Single-residue changes in a minibinder against a Nonomuraea PepSY domain-containing protein

Target sequence (possibly one domain of the protein): MDAVKGSKVLSVQSNNGGRLWEVQLAGPDGTERLLEVDDLGRVSGVRVKDTGQGEKARVLGISKDARLSFDDAAAKVSSVVPEGRITHMSLDRYGDDALVWDADVLTSEGVWRGVKVDARSGAVTKNG

Starting binder, 64 residues: SFKLTPLEAIEVMRPVLRANGIKPTAGKLNELFPKYAKAVEESGRELTEEEIKALFAEVLAASQ

Computed backbone of the complex, before any changes:
């Protein structure tokens, strides 16, 4: 899924009973795109977000500061919740300027787990 | 079609909660989903935005 060259994943969300994924990308200029990806991995829709200069700067800042990619963070989430499905994970700043991949994970037994991965250090915090 | 999986339920509830500035913890999701699923099953329909907000308010009140 390299629909937009040079872009970084900012968030992923499960839709349509897990049959669609909404993927938010940040381009190298801070432009955000939303992709719909089906359960076969095909891109079924692309939408460019109409955002202001402040939002573009914010997106560039978090993209530049993150040392772990989405894939890096997802791997760490899978290691701490191995039978879990990530239903949503997003990169943003929280609280004391922490830059965090924040994952909502649904286990095979129907239990929700929260997992945060520090986007710079890789430190993992589990909810609960 | 009146029984919801947790995945289906979150897909309905997440936009509503997000529009109201709410990001529930996993603990709150675990409390909320059985209530949501039961309400949908009993009513035979999806819940309104106001009903979803009321369920979350119940979960918050119960966990104080």
């Amino acid at each position: 899924m390299d629909a937009v060259k040079g872009s970084k994943v900012l968030s992923v969300q499960s839709n349509n009973g897990g049959r669609l994924w909404e993927v938010q990308l940040a381009g190298p200029d801070g432009t955000e795109r939303l992709l719909e990806v089906d359960d076969l991995g095909r891109v079924s829709g692309v939408r460019v977000k109409d955002t202001g200069q402040g939002e573009k700067a914010r997106v560039l800042g978090i993209s530049k500061d993150a040392r772990l990619s989405f894939d890096d963070a997802a791997a760490k989430v899978s290691s701490v919740v191995p039978e879990g499905r990530i239903t949503h994970m997003s990169l943003d700043r929280y609280g004391d300027d922490a830059l965090v991949w924040d994952a909502d994970v649904l286990t095979s037994e129907g239990v929700w787990r929260g997992v945060k991965v520090d986007a710079r250090s890789g430190a993992v915090t589990k909810n609960g | 079609s009146f029984k919801l999986t947790p995945l289906e339920a979150i897909e309905v509830m997440r936009p509503v909660l997000r529009a109201n500035g709410i990001k529930p913890t996993a603990g709150k999701l675990n409390e909320l989903f059985p209530k949501y699923a039961k309400a949908v099953e009993e009513s035979g329909r999806e819940l309104t935005e106001e009903e979803i907000k009321a369920l979350f308010a119940e979960v918050l009140a119960a966990s104080q």

The target site comprised strand residues Q13, S14, N15, R85, T87, H88, D102, D104, L106 and G110 to G114, together with the loop from N16 to G18. The starting binder could not be placed on the target with confidence. All structures and binding effects described here were predicted by computation, and none was measured.

Design 1. Changing F to L at position 33, in binder helix 2, made predicted binding weaker. Leucine kept the position hydrophobic but removed the aromatic ring. Neither binder had a reliable placement, so contacts could not explain the loss. The starting binder remained the working design.

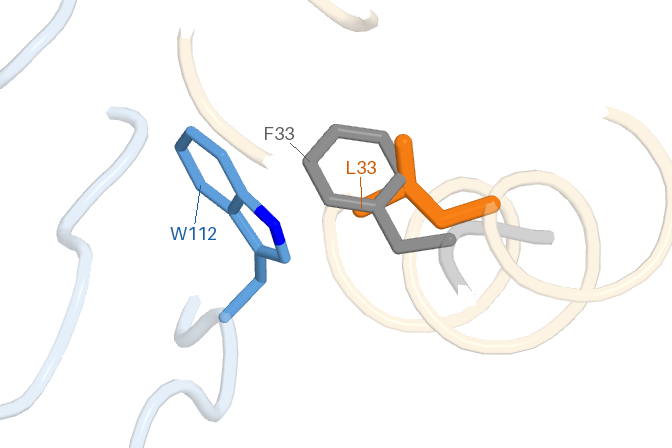
F to L at position 33 near target W112, with the old side chain in gray, the new one in orange and the target in blue. The close-ups each come from a single predicted structure, whose polar contacts are dashed; the description keeps to bonds found in a majority of the models.

Design 2. The change evaluated was G to A at position 27, in helix 2, and the result was predicted to bind about as tightly as the working design. Alanine generally suits a helix better than glycine, but the binding mode stayed unresolved, and G27 was retained.

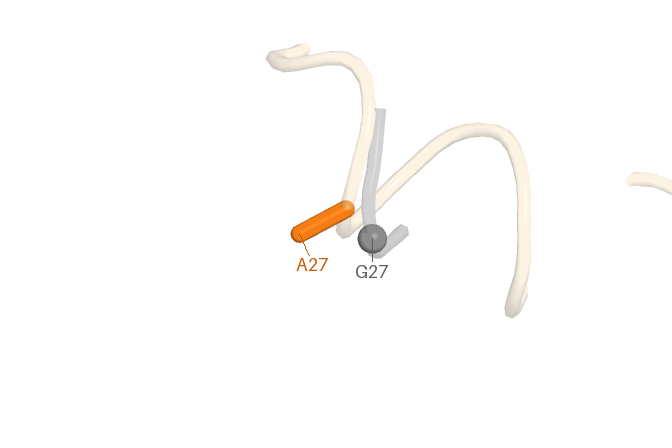
G to A at position 27, with no target residue near enough to draw.

Design 3. With L changed to K at position 7, in helix 1, predicted affinity appeared lower than that of the working design. A positive charge replaced a hydrophobic side chain, but without a dependable pose for either binder the loss could not be traced to a contact. L7 was kept.

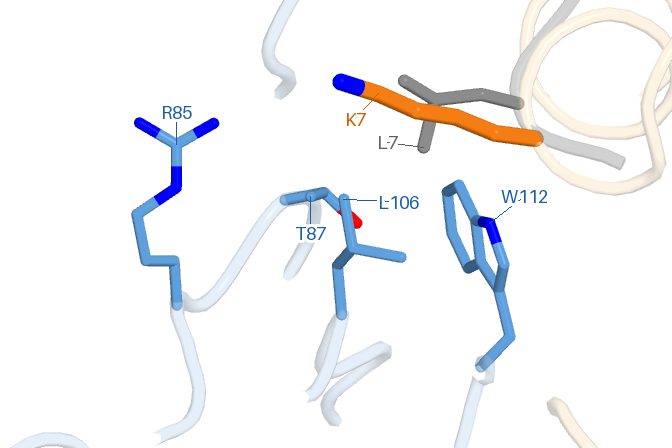
L to K at position 7, with the old binder overlaid on the new pose beside target R85, T87, L106 and W112.

Design 4. For I to K at position 52, in helix 3, the prediction was greatly improved binding. The binder now took a defined pose, although K52 made no consistent contact with the target. The effect was presumably indirect, perhaps through the arrangement of the helices or the removal of a competing hydrophobic patch. This became the working design.

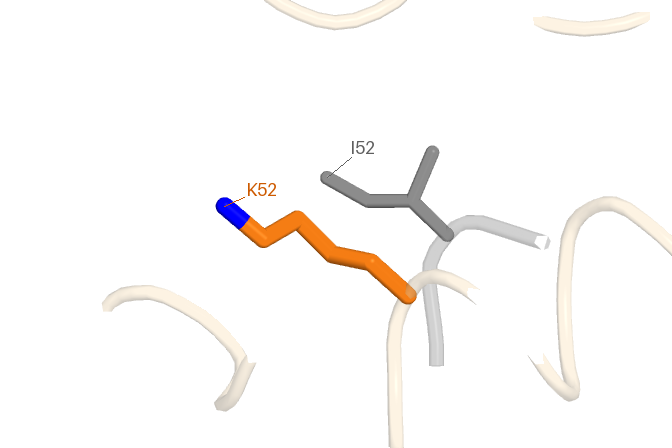
I to K at position 52, with the old binder overlaid on the new pose and no target residue near enough to draw.

Design 5. When L was changed to H at position 7, the target was predicted to be held more weakly. L7 had lain against target G17, R85 and L106, and histidine kept G17 and L106 but lost R85. Together with the earlier lysine result, this suggested a preference for a nonpolar side chain here. The change was dropped.

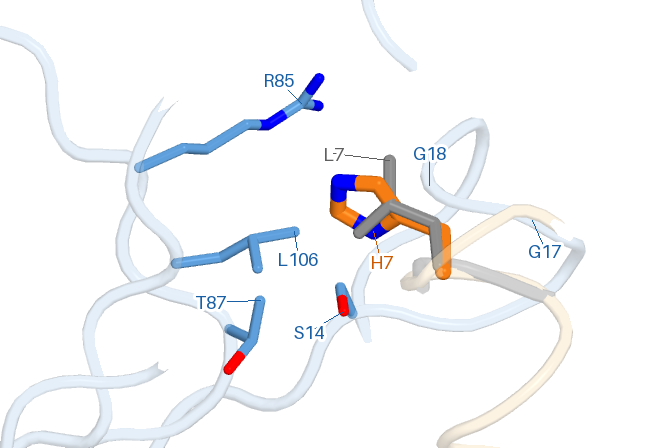
L to H at position 7, among target residues including G17, R85 and L106.

Design 6. Changing A to L at position 26, in helix 2, made predicted binding far weaker. A26 had rested against target W112 and R113, and with leucine the binder no longer had a clear placement. The helix probably approached the target strand too closely to accept the larger group, and alanine was retained.

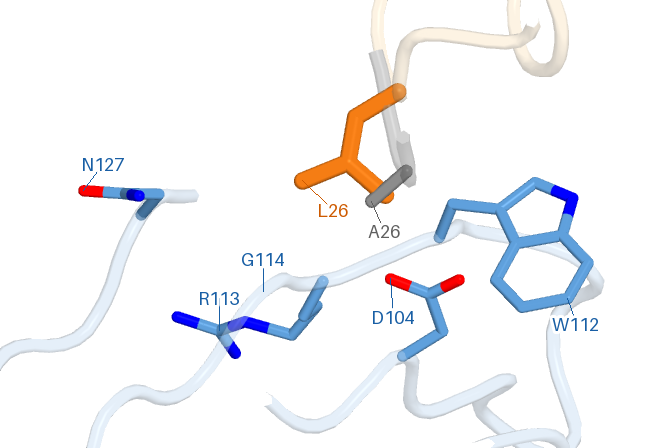
A to L at position 26, with target D104, W112, R113, G114 and N127.

Design 7. The change evaluated was F to Q at position 33, and the result was modelled as a much looser binder than the working design. F33 had met target W112 in the pose that emerged with design 4, whereas glutamine left the pose uncertain. A polar amide was probably a poor substitute for a ring against the tryptophan. F33 stayed.

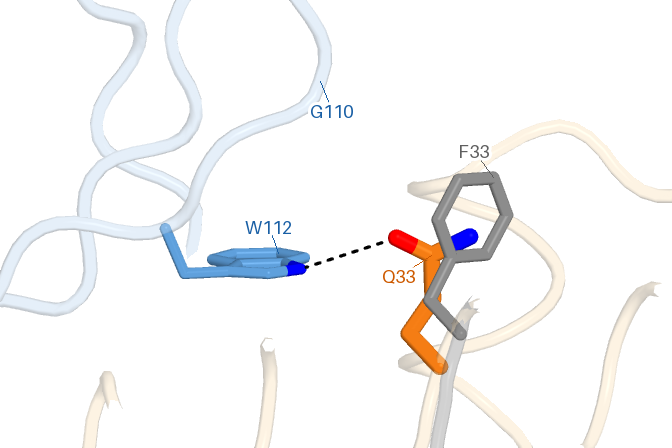
F to Q at position 33, with target G110 and W112.

Design 8. With A changed to K at position 26, computed affinity appeared much lower. Alanine's fit against target W112 and R113 gave way to an unresolved interface. Lysine might have paired with the nearby target D104, but its size seemingly outweighed any such attraction. The working design was unchanged.

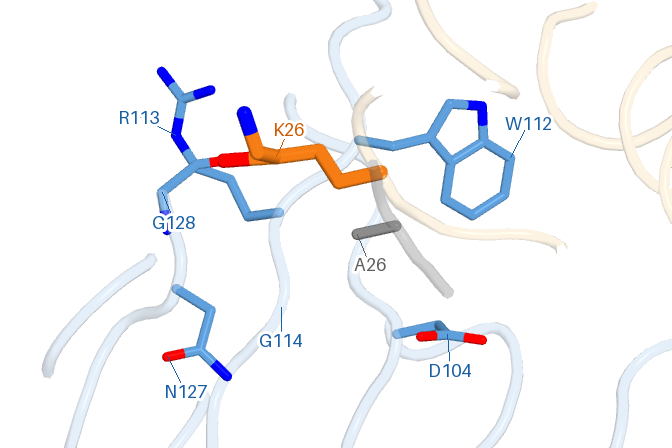
A to K at position 26, among target residues including D104, W112 and R113.

Design 9. For K to Y at position 23, in the loop between helices 1 and 2, the prediction was greatly weakened binding. K23 had formed a salt bridge with target D102 and a hydrogen bond to target Y94. Uncharged tyrosine could not supply the salt bridge, which may explain why no reliable pose remained. K23 was kept.

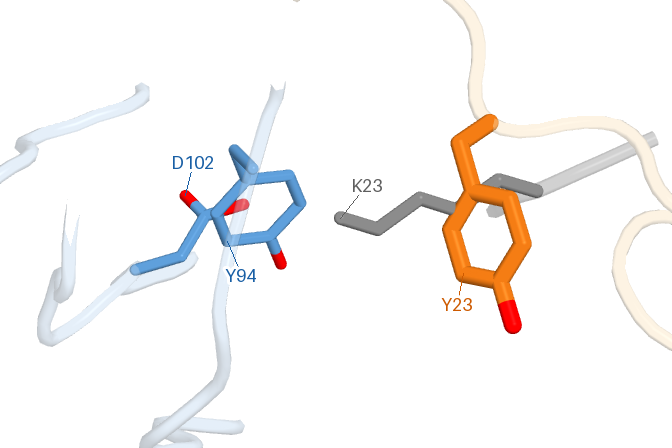
K to Y at position 23, with target Y94 and D102.

Design 10. When P was changed to M at position 6, early in helix 1, the target was expected to be held more weakly. Methionine kept proline's contacts with target L106 and W112 and also reached G110 and V111. Binder R14 exchanged a hydrogen bond to the target T87 backbone for contact with H88 and a salt bridge with D104, and binder N30 met target V111. These mostly added contacts did not explain the loss. Proline's compact, rigid ring may have suited the start of the helix better, and it was retained.

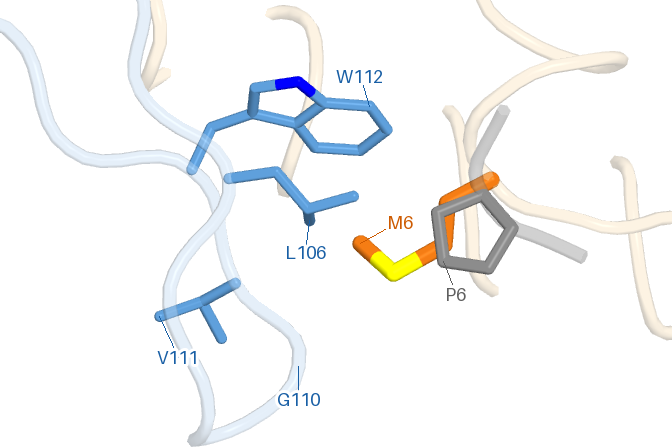
P to M at position 6, with target L106, G110, V111 and W112.

Design 11. Changing L to F at position 29, in helix 2, made little difference to predicted binding. Phenylalanine preserved the contact with target W112 and added one with D104. However, binder M13 lost touch with W112, and binder R14 lost its hydrogen bond to the target T87 backbone. Gains and losses may have cancelled, and L29 stayed.

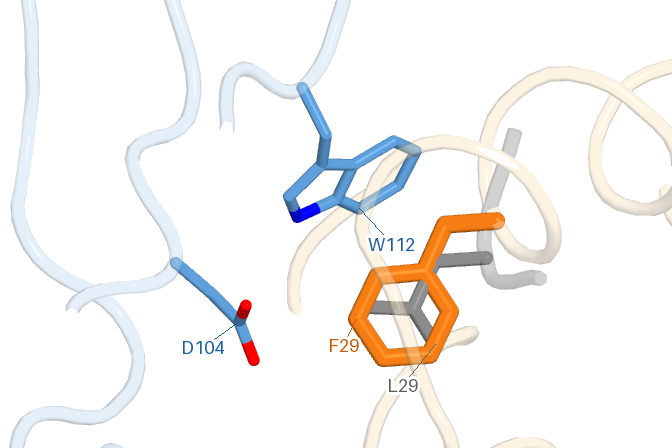
L to F at position 29, with target D104 and W112.

Design 12. The change evaluated was A to W at position 26, and the result was predicted to be a looser binder than the working design. Tryptophan touched target D104, G114, N127 and G128 as well as alanine's partners W112 and R113, while binder M13 lost W112. The penalty was smaller than with leucine or lysine, possibly because packing by the flat ring partly repaid the cost of its bulk. The change was not kept.

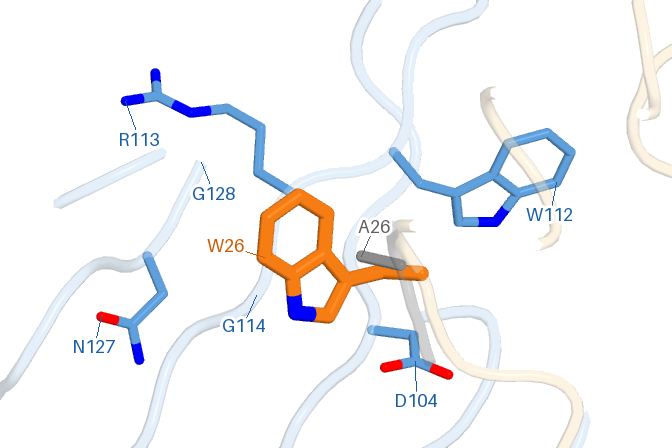
A to W at position 26, with target D104, W112, R113, G114, N127 and G128.

Design 13. With P changed to L at position 6, predicted affinity appeared far lower. Proline had sat against target L106 and W112, whereas the leucine variant could not be placed reliably. As with methionine, hydrophobicity alone seemed unable to replace proline's shape or its restraint on the backbone. P6 stayed.

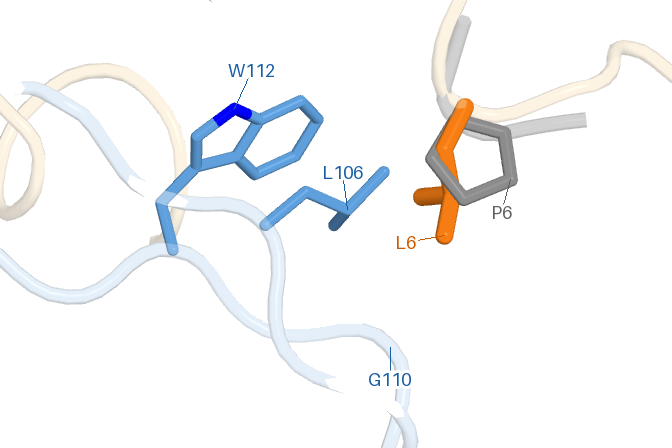
P to L at position 6, with target L106, G110 and W112.

Design 14. For F to E at position 33, the prediction was sharply weakened binding. The ring that had met target W112 was gone, and so was any defined pose. Shielding a carboxylate from water against tryptophan would probably be costly, in keeping with the glutamine result. The change was discarded.

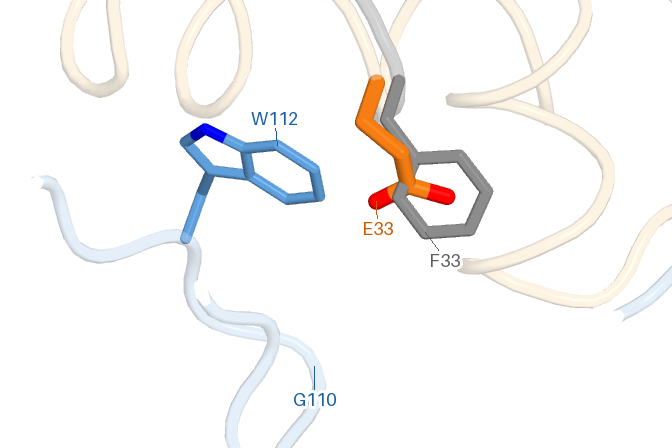
F to E at position 33, with target G110 and W112.

Design 15. When A was changed to R at position 26, the target was predicted to be held much more weakly. No dependable interface replaced alanine's contacts with target W112 and R113, despite the acidic target residues nearby. Aliphatic, aromatic and basic replacements had all fared worse, pointing to size as the likely shared problem. A26 was retained.

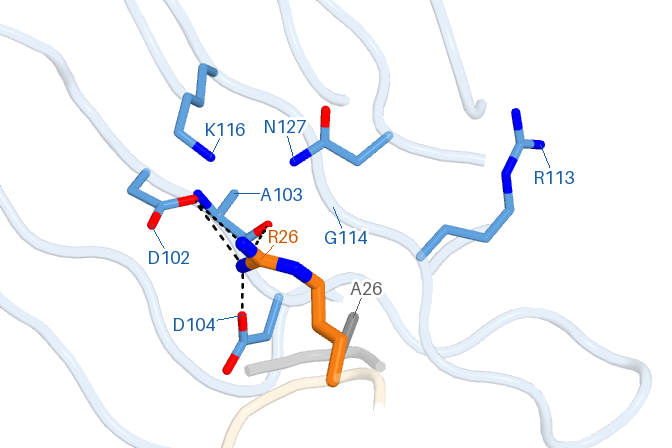
A to R at position 26, among target residues including D102, D104, R113 and K116.

Design 16. Changing L to P at position 29 made predicted binding weaker. Proline still touched target W112, but the pose shifted. Binder L7 moved from target R85 to T87, and binder E11 gained packing and a hydrogen bond with target S14. Binder P6 and I10 lost target W112 and T87, respectively. Proline probably distorted helix 2, with effects that spread to helix 1, and it was not adopted.

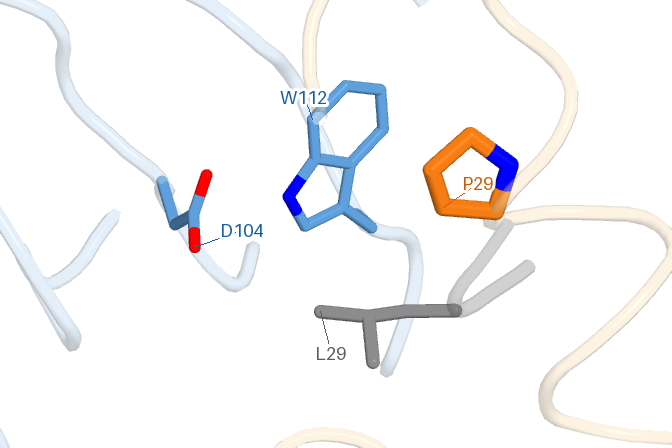
L to P at position 29, with target D104 and W112.

Design 17. The change evaluated was F to T at position 33, and the result was computed to be a far looser binder, with an uncertain pose. Threonine is short, polar and less suited to helices, and presumably could not cover target W112 as phenylalanine had. Since leucine had also fared worse in the starting binder, the ring itself seemed to matter. F33 was kept.

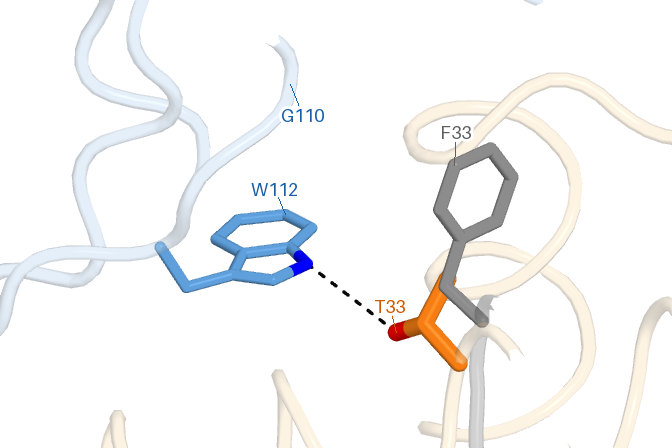
F to T at position 33, with target G110 and W112.

Design 18. With I changed to E at position 10, in helix 1, predicted affinity appeared much higher. Glutamate preserved isoleucine's packing against target T87 and W112 and added hydrogen bonds to both. Binder R14 gave up its bond to the T87 backbone, met target H88 and formed a salt bridge with target D104. E10 also lay near the like-charged D104, a repulsion that R14 may have eased. The same R14 rearrangement had accompanied a loss in design 10, so the new hydrogen bonds were the likelier source of the gain. This became the working design.

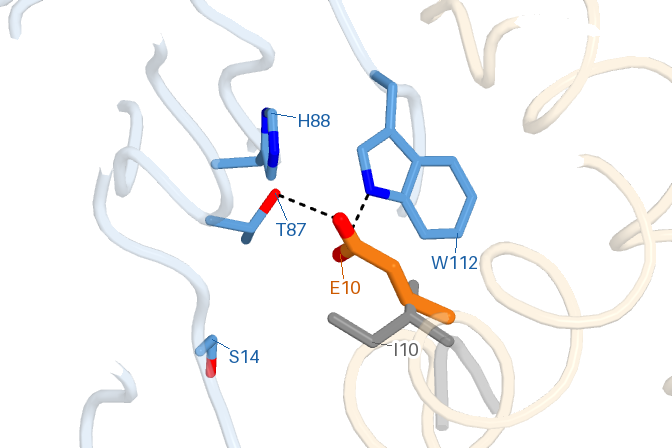
I to E at position 10, with target S14, T87, H88 and W112.

Design 19. For Y to F at position 36, in helix 2, the prediction was improved binding. Neither residue contacted the target consistently, and elsewhere binder L7 lost target R85 while binder M13 lost target W112. The contacts therefore did not explain the gain, although removing the hydroxyl may have improved packing within the binder. The change was carried forward.

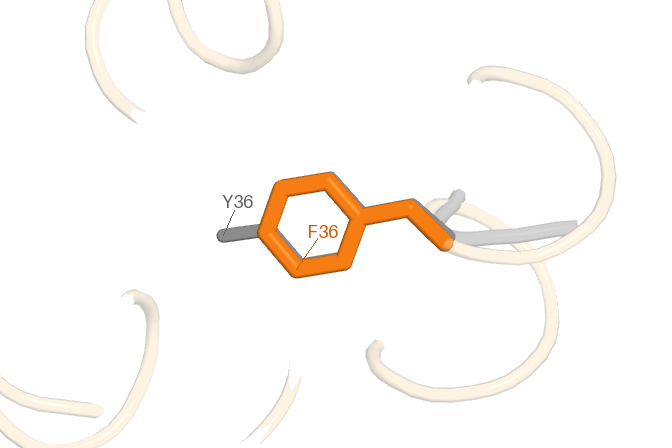
Y to F at position 36, with no target residue near enough to draw.

Design 19 was the best overall, combining I to K at position 52, I to E at position 10 and Y to F at position 36. It was predicted to bind far better than the starting binder, through a confidently modelled interface.

Final binder sequence: SFKLTPLEAEEVMRPVLRANGIKPTAGKLNELFPKFAKAVEESGRELTEEEKKALFAEVLAASQ

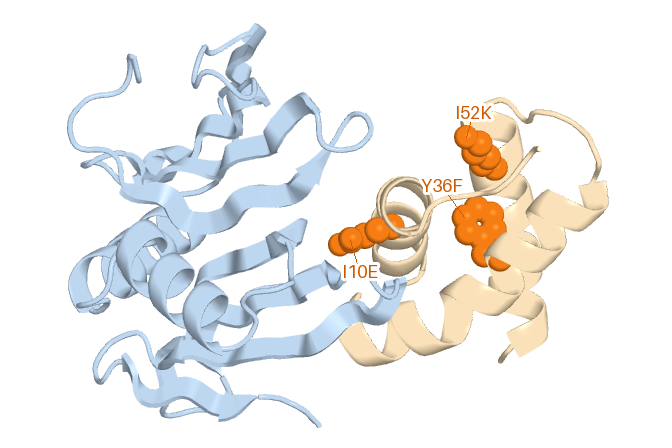
The final complex, with the target in pale blue, the binder in pale orange and the side chains that differ from the start as orange spheres.

Overall, the predictions favored a binder that surrounded target W112 with proline at position 6, a small alanine at 26, leucine or phenylalanine at 29 and an aromatic ring at 33, while binder N30 hydrogen-bonded to the W112 backbone. They preferred nonpolar leucine at 7, against target G17 and L106, glutamate at 10 for hydrogen bonds to target T87 and W112, and lysine at 23 opposite target D102. Further binder contacts were modelled but not tested by substitution: E11 with the backbone of target N16 to G18, R14 with target D104, and R18 with target Q13. Away from the interface, lysine at 52 and phenylalanine at 36 were favored. The predictions argued against larger residues at 26, nonaromatic residues at 33, lysine or histidine at 7, proline at 29, tyrosine at 23, and methionine or leucine at 6, even where a replacement touched more of the target.